Engineer: The target is TNF receptor-associated factor 2, with this sequence: MAAASVTPPGSLELLQPGFSKTLLGTKLEAKYLCSACRNVLRRPFQAQCGHRYCSFCLASILSSGPQNCAACVHEGIYEEGISILESSSAFPDNAARREVESLPAVCPSDGCTWKGTLKEYESCHEGRCPLMLLEHHHHHH

The starting binder is a 78-residue minibinder: SRSREARERFRRRAKEELERIVREEGASHISTPILLQIADDIREEYPDAPDEELIEIAKRRLRQMIERLKEVQRERNQ

This is the structural model for those sequences.
């Protein structure tokens, strides 16, 4: 097969704050996704409007000051005063975090057989997958 | 020990140290709840480490986050 993936899935994309969606397989649901990066929530915050963001994504959005919630705008539910992202009105979503971290997960690297919970993936396997490291040998280091 | 009082003392110290870095770097968009998430996660990840070591790890992680946020901002400006 000559089709090459420019960006392999999983932790090789250190630019994304959320976890790869392929980790969750059939357990993937929209409520587990960051409204900004559209990957699986990592350290989630909940905005005043109810949308969820990874803590990294929220910090990135707010680097220019308060912003309209783009998810509210996209979904056609924007409401003045509520659909504003601000540090003072967003808070850790510990219930969402516990729910997401307890889900069964599989490593997204091709050929890897690792499985566990998402919490175990982050603590024990992410960035340490031997098959992901082999994929990097085709590039300069 | 990892008693409730020791946990609260660690959180206060970590908060102070991490907020100092935020002020140094002009990174006020990283809110105090995010800083506390970093500290709590480090304590859970290294349950046997002394508080001084945990604080240094948390500082390193915050500085990495700050640098990553700067990279993302530069990419947006292209």
């Amino acid at each position: 097969m000559a089709a090459a993936s420019v960006t392999p899935p999983g932790s090789l994309e250190l630019l994304q704050p959320g976890f790869s969606k392929t980790l969750l397989g059939t357990k993937l649901e929209a409520k587990y996704l960051c409204s900004a990066c559209r990957n699986v929530l990592r350290r989630p915050f909940q905005a005043q409007c109810g949308h969820r963001y990874c803590s990294f994504c929220l910090a990135s959005i707010l680097s220019s000051g308060p912003q309209n919630c783009a998810a509210c705008v996209h979904e056609g539910i924007y409401e003045e005063g509520i659909s504003i992202l601000e540090s003072s009105s967003a808070f850790p979503d510990n219930a969402a975090r516990r729910e997401v971290e307890s889900l069964p997960a599989v490593c997204p690297s091709d050929g890897c057989t690792w499985k566990g919970t998402l919490k175990e993936y982050e603590s024990c396997h992410e960035g340490r997958c031997p098959l992901m490291l082999l994929e990097h040998h085709h590039h300069h280091h | 020990s990892r008693s409730r009082e020791a946990r609260e003392r660690f959180r206060r110290r970590a908060k102070e140290e991490l907020e100092r870095i935020v002020r140094e770097e002009g990174a006020s968009h990283i809110s105090t709840p995010i800083l506390l998430q970093i500290a709590d996660d480090i304590r859970e990840e290294y349950p046997d480490a002394p508080d001084e070591e945990l604080i240094e790890i948390a500082k390193r992680r915050l500085r990495q986050m700050i640098e990553r946020l700067k990279e993302v901002q530069r990419e947006r400006n292209q």

How does it sit?

Analyst: All structures and binding effects here are computed estimates, untested by experiment. The binder's loop residues H29 and S31 touch the target's A59, L62, S63 and S87. On binder helix 2, P33 and I34 cover target F45, while D41 and E44 form salt bridges. Helix 3 sets M65, R68, L69 and V72 around target F56, and Q73 and R76 hydrogen-bond to target serines.

Engineer: The first round makes S31A and E44K. S31 touches the target's S87, and E44 pairs with its K119. Does this tend to improve or spoil predicted binding?

Analyst: It tends to spoil it. A31 still touches S87, but K44 finds no lasting partner. Reversing the charge beside K119 is the likelier cause, though neither change appears alone.

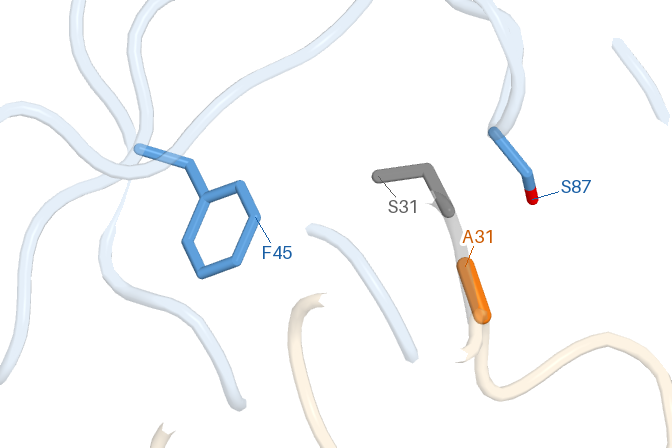
S31A near target F45 and S87, with the old side chain gray, the new one orange and target residues blue. In every panel, a dashed line is a polar contact in that particular model; the text counts only contacts that most of the models share.

Engineer: D41 forms salt bridges with target R43 and R97. Does D41E compromise predicted binding?

Analyst: Yes, severely. Glutamate keeps both bridges and also lies against R43, so the contacts don't explain the drop. Perhaps the extra carbon fits only with strain.

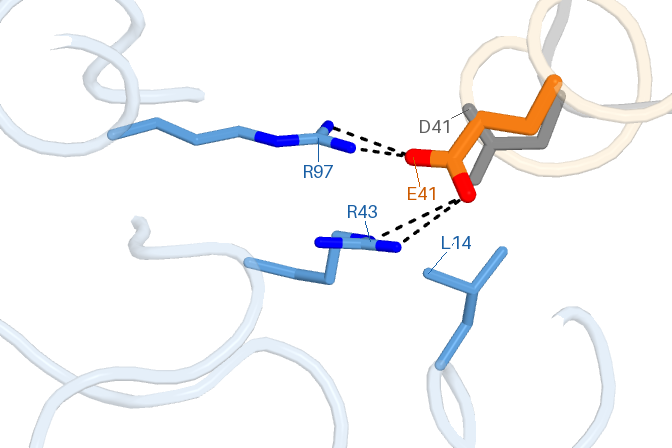
D41E with target L14, R43 and R97, the old binder overlaid on the new pose.

Engineer: Comment on D41A with M65W, replacing that arginine partner and a methionine resting on target F56.

Analyst: The pair strongly disfavors predicted binding, leaving no reliable placement for the binder. Alanine cannot form salt bridges and tryptophan may be too bulky, but their effects can't be separated.

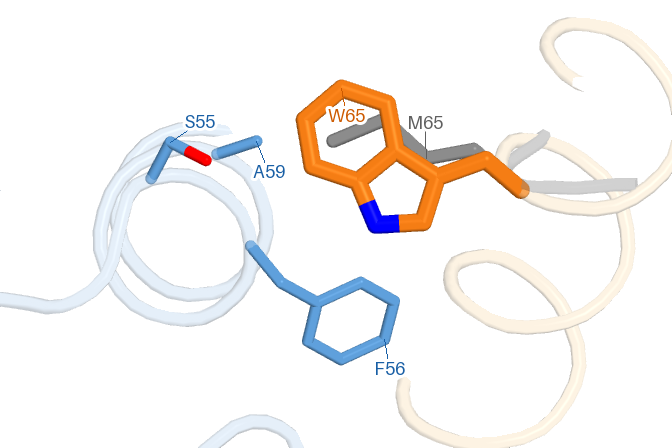
M65W overlaid on the earlier pose, with target S55, F56 and A59.

Engineer: Is S31Q, at the loop contact with target S87, a stronger binder in the predictions?

Analyst: No, far weaker, and its position on the target becomes uncertain. Alanine kept this contact, so the spot may only have room for a small residue.

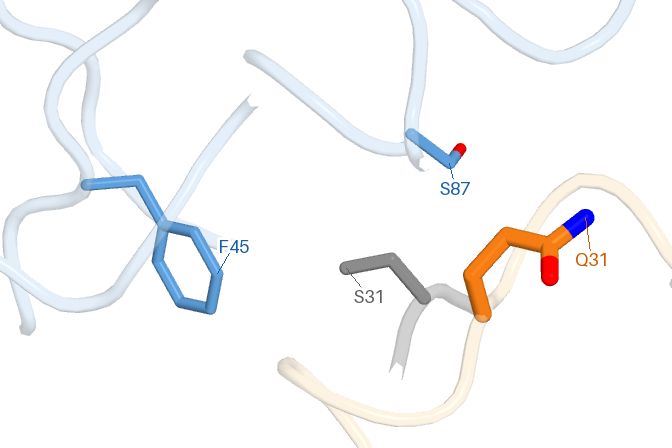
S31Q with target F45 and S87.

Engineer: Characterize P33M with R76L. P33 sits against target F45 and P92, and R76 hydrogen-bonds to target S60.

Analyst: Predicted binding is badly impaired, with no dependable arrangement of the complex. Methionine lacks proline's compact, rigid ring, and leucine's side chain cannot hydrogen-bond. Either could matter.

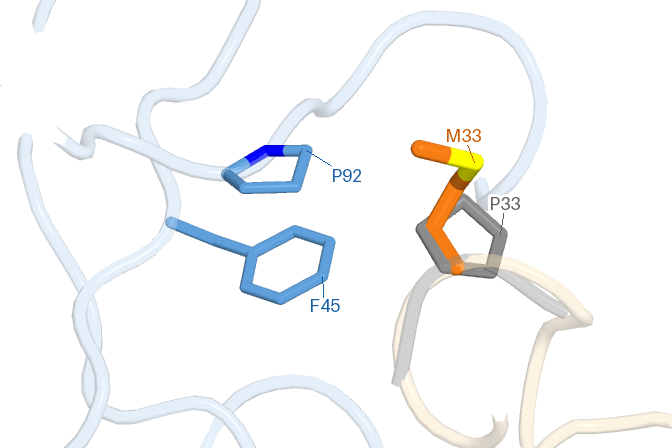
P33M overlaid on the earlier pose, with target F45 and P92.

Engineer: R76 bonds to both the side chain and backbone of target S60. Is predicted binding enhanced by R76E alone?

Analyst: No, diminished. E76 makes no persistent contact, probably because it lacks arginine's reach and hydrogen-bond donors.

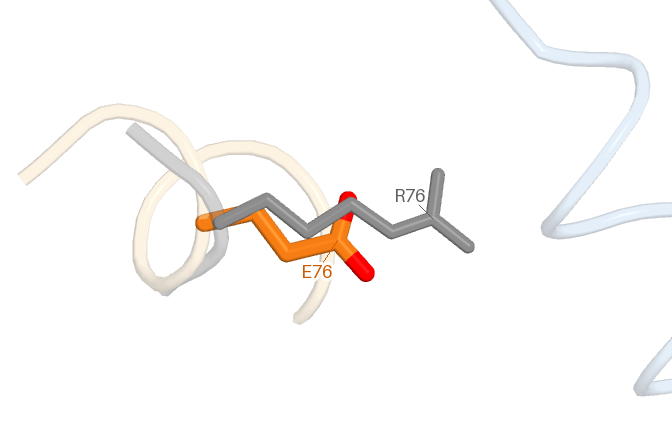
R76E, with the old binder overlaid on the new pose and no target residue close enough to draw.

Engineer: M65 rests on target F56. Which way does M65Q tend to move predicted binding?

Analyst: It tends to spoil it badly. Q65 only grazes F56, and hydrogen bonds gained elsewhere, to target S87 and S64, don't compensate. Glutamine is about methionine's size but polar, suggesting this ring needs a hydrophobic neighbor.

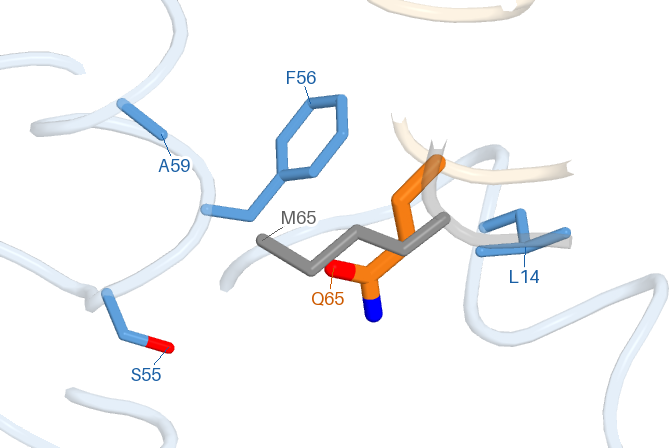
M65Q with target L14, S55, F56 and A59.

Engineer: H29 lies on target A59, L62 and S63, while Q64 has no regular partner. Does H29Y with Q64L compromise predicted binding?

Analyst: No, it's an improvement, and both changes carry forward. Y29 keeps those contacts and adds a backbone hydrogen bond to target S87, while L64 reaches target L12. That bond also appeared in poorer variants, so added hydrophobic packing seems the better explanation, from either change or both.

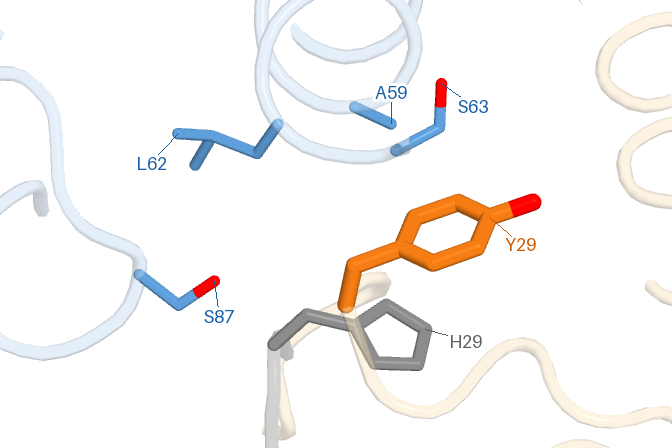
H29Y with target A59, L62, S63 and S87.

Engineer: Comment on Y29W with I34Y. Y29 holds the patch just described, and I34 touches target F45 and S55.

Analyst: They strongly disfavor predicted binding. W29 gains a hydrogen bond to the backbone of A59, Y34 also reaches A59, and P33 picks up target F91. These extra contacts don't account for the loss, though two enlarged side chains might crowd the interface.

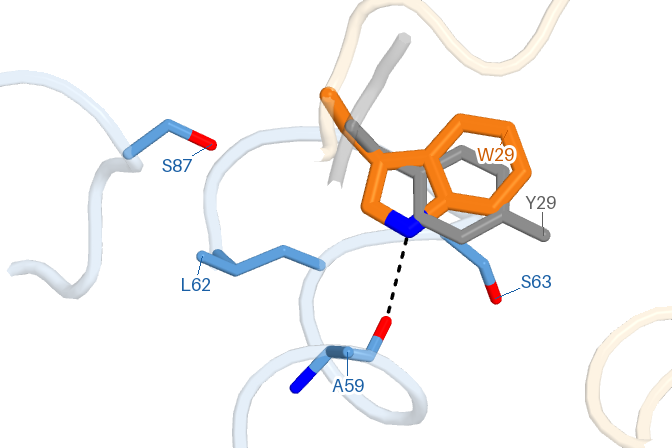
Y29W with target A59, L62, S63 and S87.

Engineer: Is I34M, at that same contact with F45 and S55, a stronger predicted binder than the best design so far?

Analyst: Yes, stronger, so it stays. M34 keeps F45 and trades S55 for target L58 and A59. A flexible, unbranched chain probably settles into this hydrophobic patch more easily than isoleucine or a rigid ring.

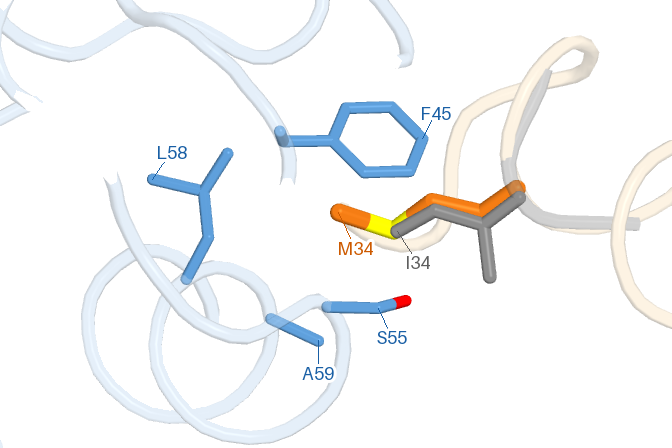
I34M with target F45, S55, L58 and A59.

Engineer: Characterize R68V with Q73Y. R68 lies against target F56, and Q73 now hydrogen-bonds to target S63 and S64.

Analyst: Predicted binding is greatly impaired. V68 still touches F56, but Y73 merely rests on S64 without the hydrogen bonds. M65 and V72 also lose F56, suggesting that the pair disturbs how helix 3 sits.

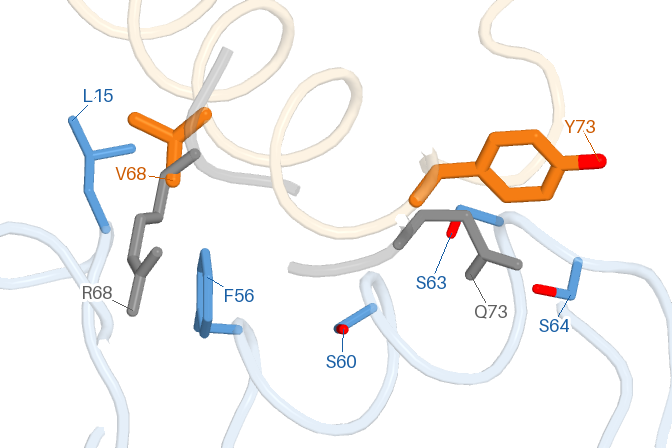
Q73Y and R68V with target L15, F56, S60, S63 and S64.

Engineer: E45 only brushes target P8 and S11, while L69 packs against F56, A59 and S60. Does E45P with L69D enhance predicted binding?

Analyst: No, it is sharply diminished, and no credible pose emerges. Proline can disrupt a helix, and aspartate puts charge into a hydrophobic contact, so either may be responsible.

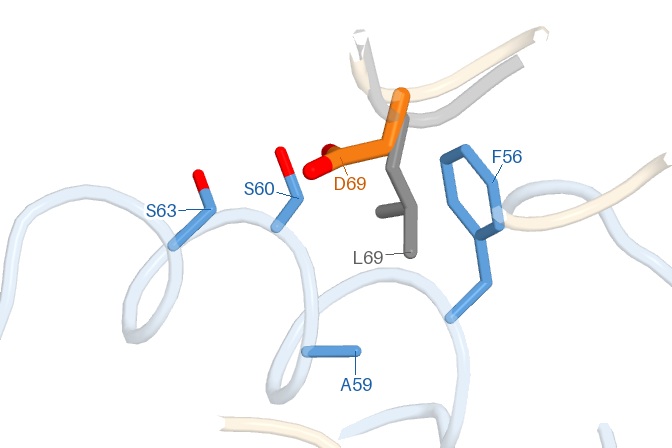
L69D overlaid on the earlier pose, with target F56, A59, S60 and S63.

Engineer: L64 currently touches target L15, and L69 has those same partners. Does L64D with L69V tend to improve or spoil predicted binding?

Analyst: It seems to do neither, and both leucines stay. D64 loses contact, V69 keeps F56 and S60 but not A59, and R76 drops a hydrogen bond to S60. Position 64 looks dispensable, and a smaller hydrophobe seems tolerable at 69.

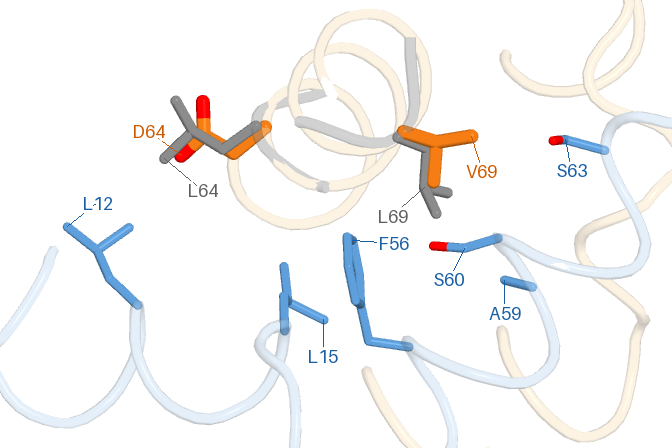
L69V and L64D with target L12, L15, F56, A59, S60 and S63.

Engineer: E53 has no consistent target contact, and R76 bonds to S60. Does E53M with R76L compromise predicted binding?

Analyst: Yes, it does. M53 reaches target M1 and A3, but L76 loses its hold, and M65 and V72 leave F56. The drop is consistent with R76E, though E53M may contribute.

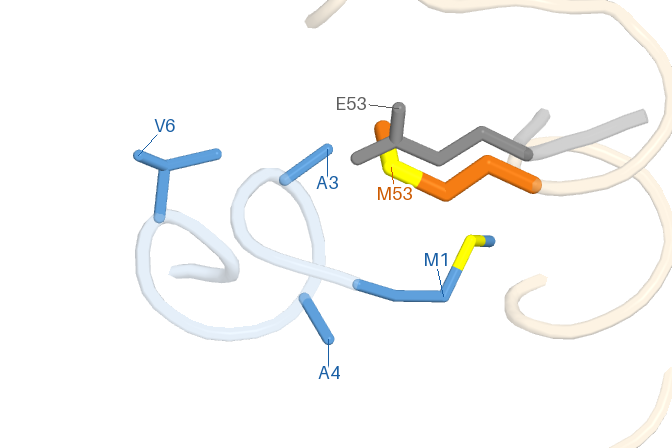
E53M with target M1, A3, A4 and V6.

Engineer: Comment on Q37V with M65F. In the best design so far, Q37 hydrogen-bonds to target S55 and M65 touches F56.

Analyst: They favor predicted binding, and both are kept. V37 gives up that bond to nestle against target R43, F45 and P92, while F65 contacts F56 and A59. Better nonpolar coverage around both target phenylalanines is a plausible reason.

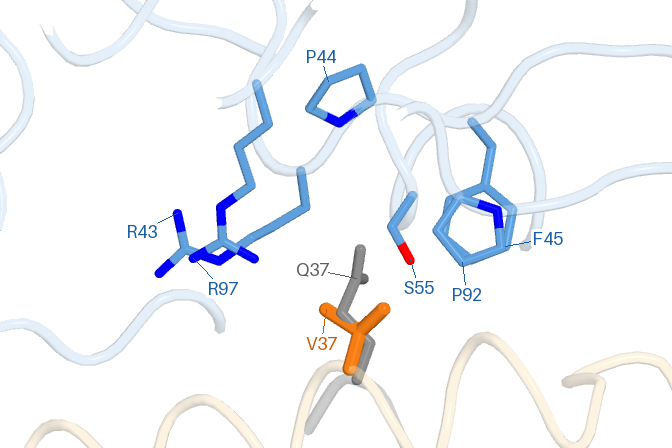
Q37V with target R43, P44, F45, S55, P92 and R97.

Engineer: R61 skims target P9 and G10, and F65 packs against F56 and A59. Is R61P with F65M a stronger predicted binder?

Analyst: No, about equivalent, so neither is adopted. P61 only grazes target S11 and L15, M65 touches L15 and F56, and Q73 rests against S63. Methionine apparently serves here too, hinting that V37 drove the previous gain, although R61P clouds the comparison.

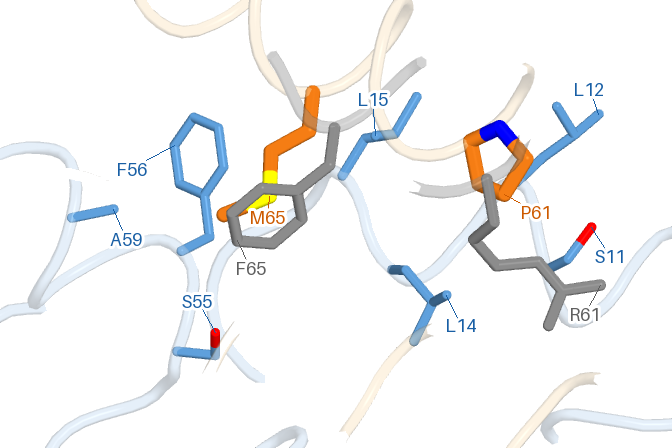
F65M and R61P with target S11, L12, L14, L15, S55, F56 and A59.

Engineer: Which design comes out best overall?

Analyst: The one carrying H29Y, I34M, Q37V, Q64L and M65F, with a confidently modeled interface and far better predicted binding than the start: SRSREARERFRRRAKEELERIVREEGASYISTPMLLVIADDIREEYPDAPDEELIEIAKRRLRLFIERLKEVQRERNQ

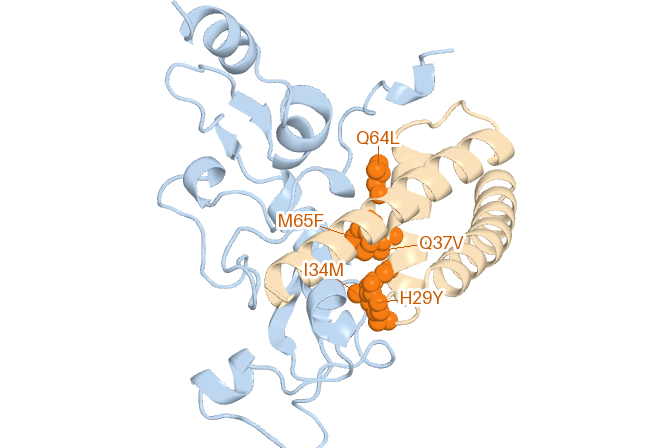
The final complex, with the target pale blue, the binder pale orange and changed side chains as orange spheres.

Engineer: What does this target want from a binder?

Analyst: The predictions favor hydrophobic cover for two target phenylalanines. The binder's P33, M34 and V37 surround F45. Around F56 sit phenylalanine or methionine at 65, leucine or perhaps valine at 69, V72 and R68. Binder Y29 covers target A59, L62 and S63.

They also favor keeping the polar partners: aspartate specifically at 41 for target R43 and R97, glutamate at 44 for K119, and Q73 and R76 for S63 and S60. Keep 31 small, and avoid a polar residue at 65. Charge at 69 and enlarging both 29 and 34 to bigger aromatics look risky, though that evidence comes only from paired changes.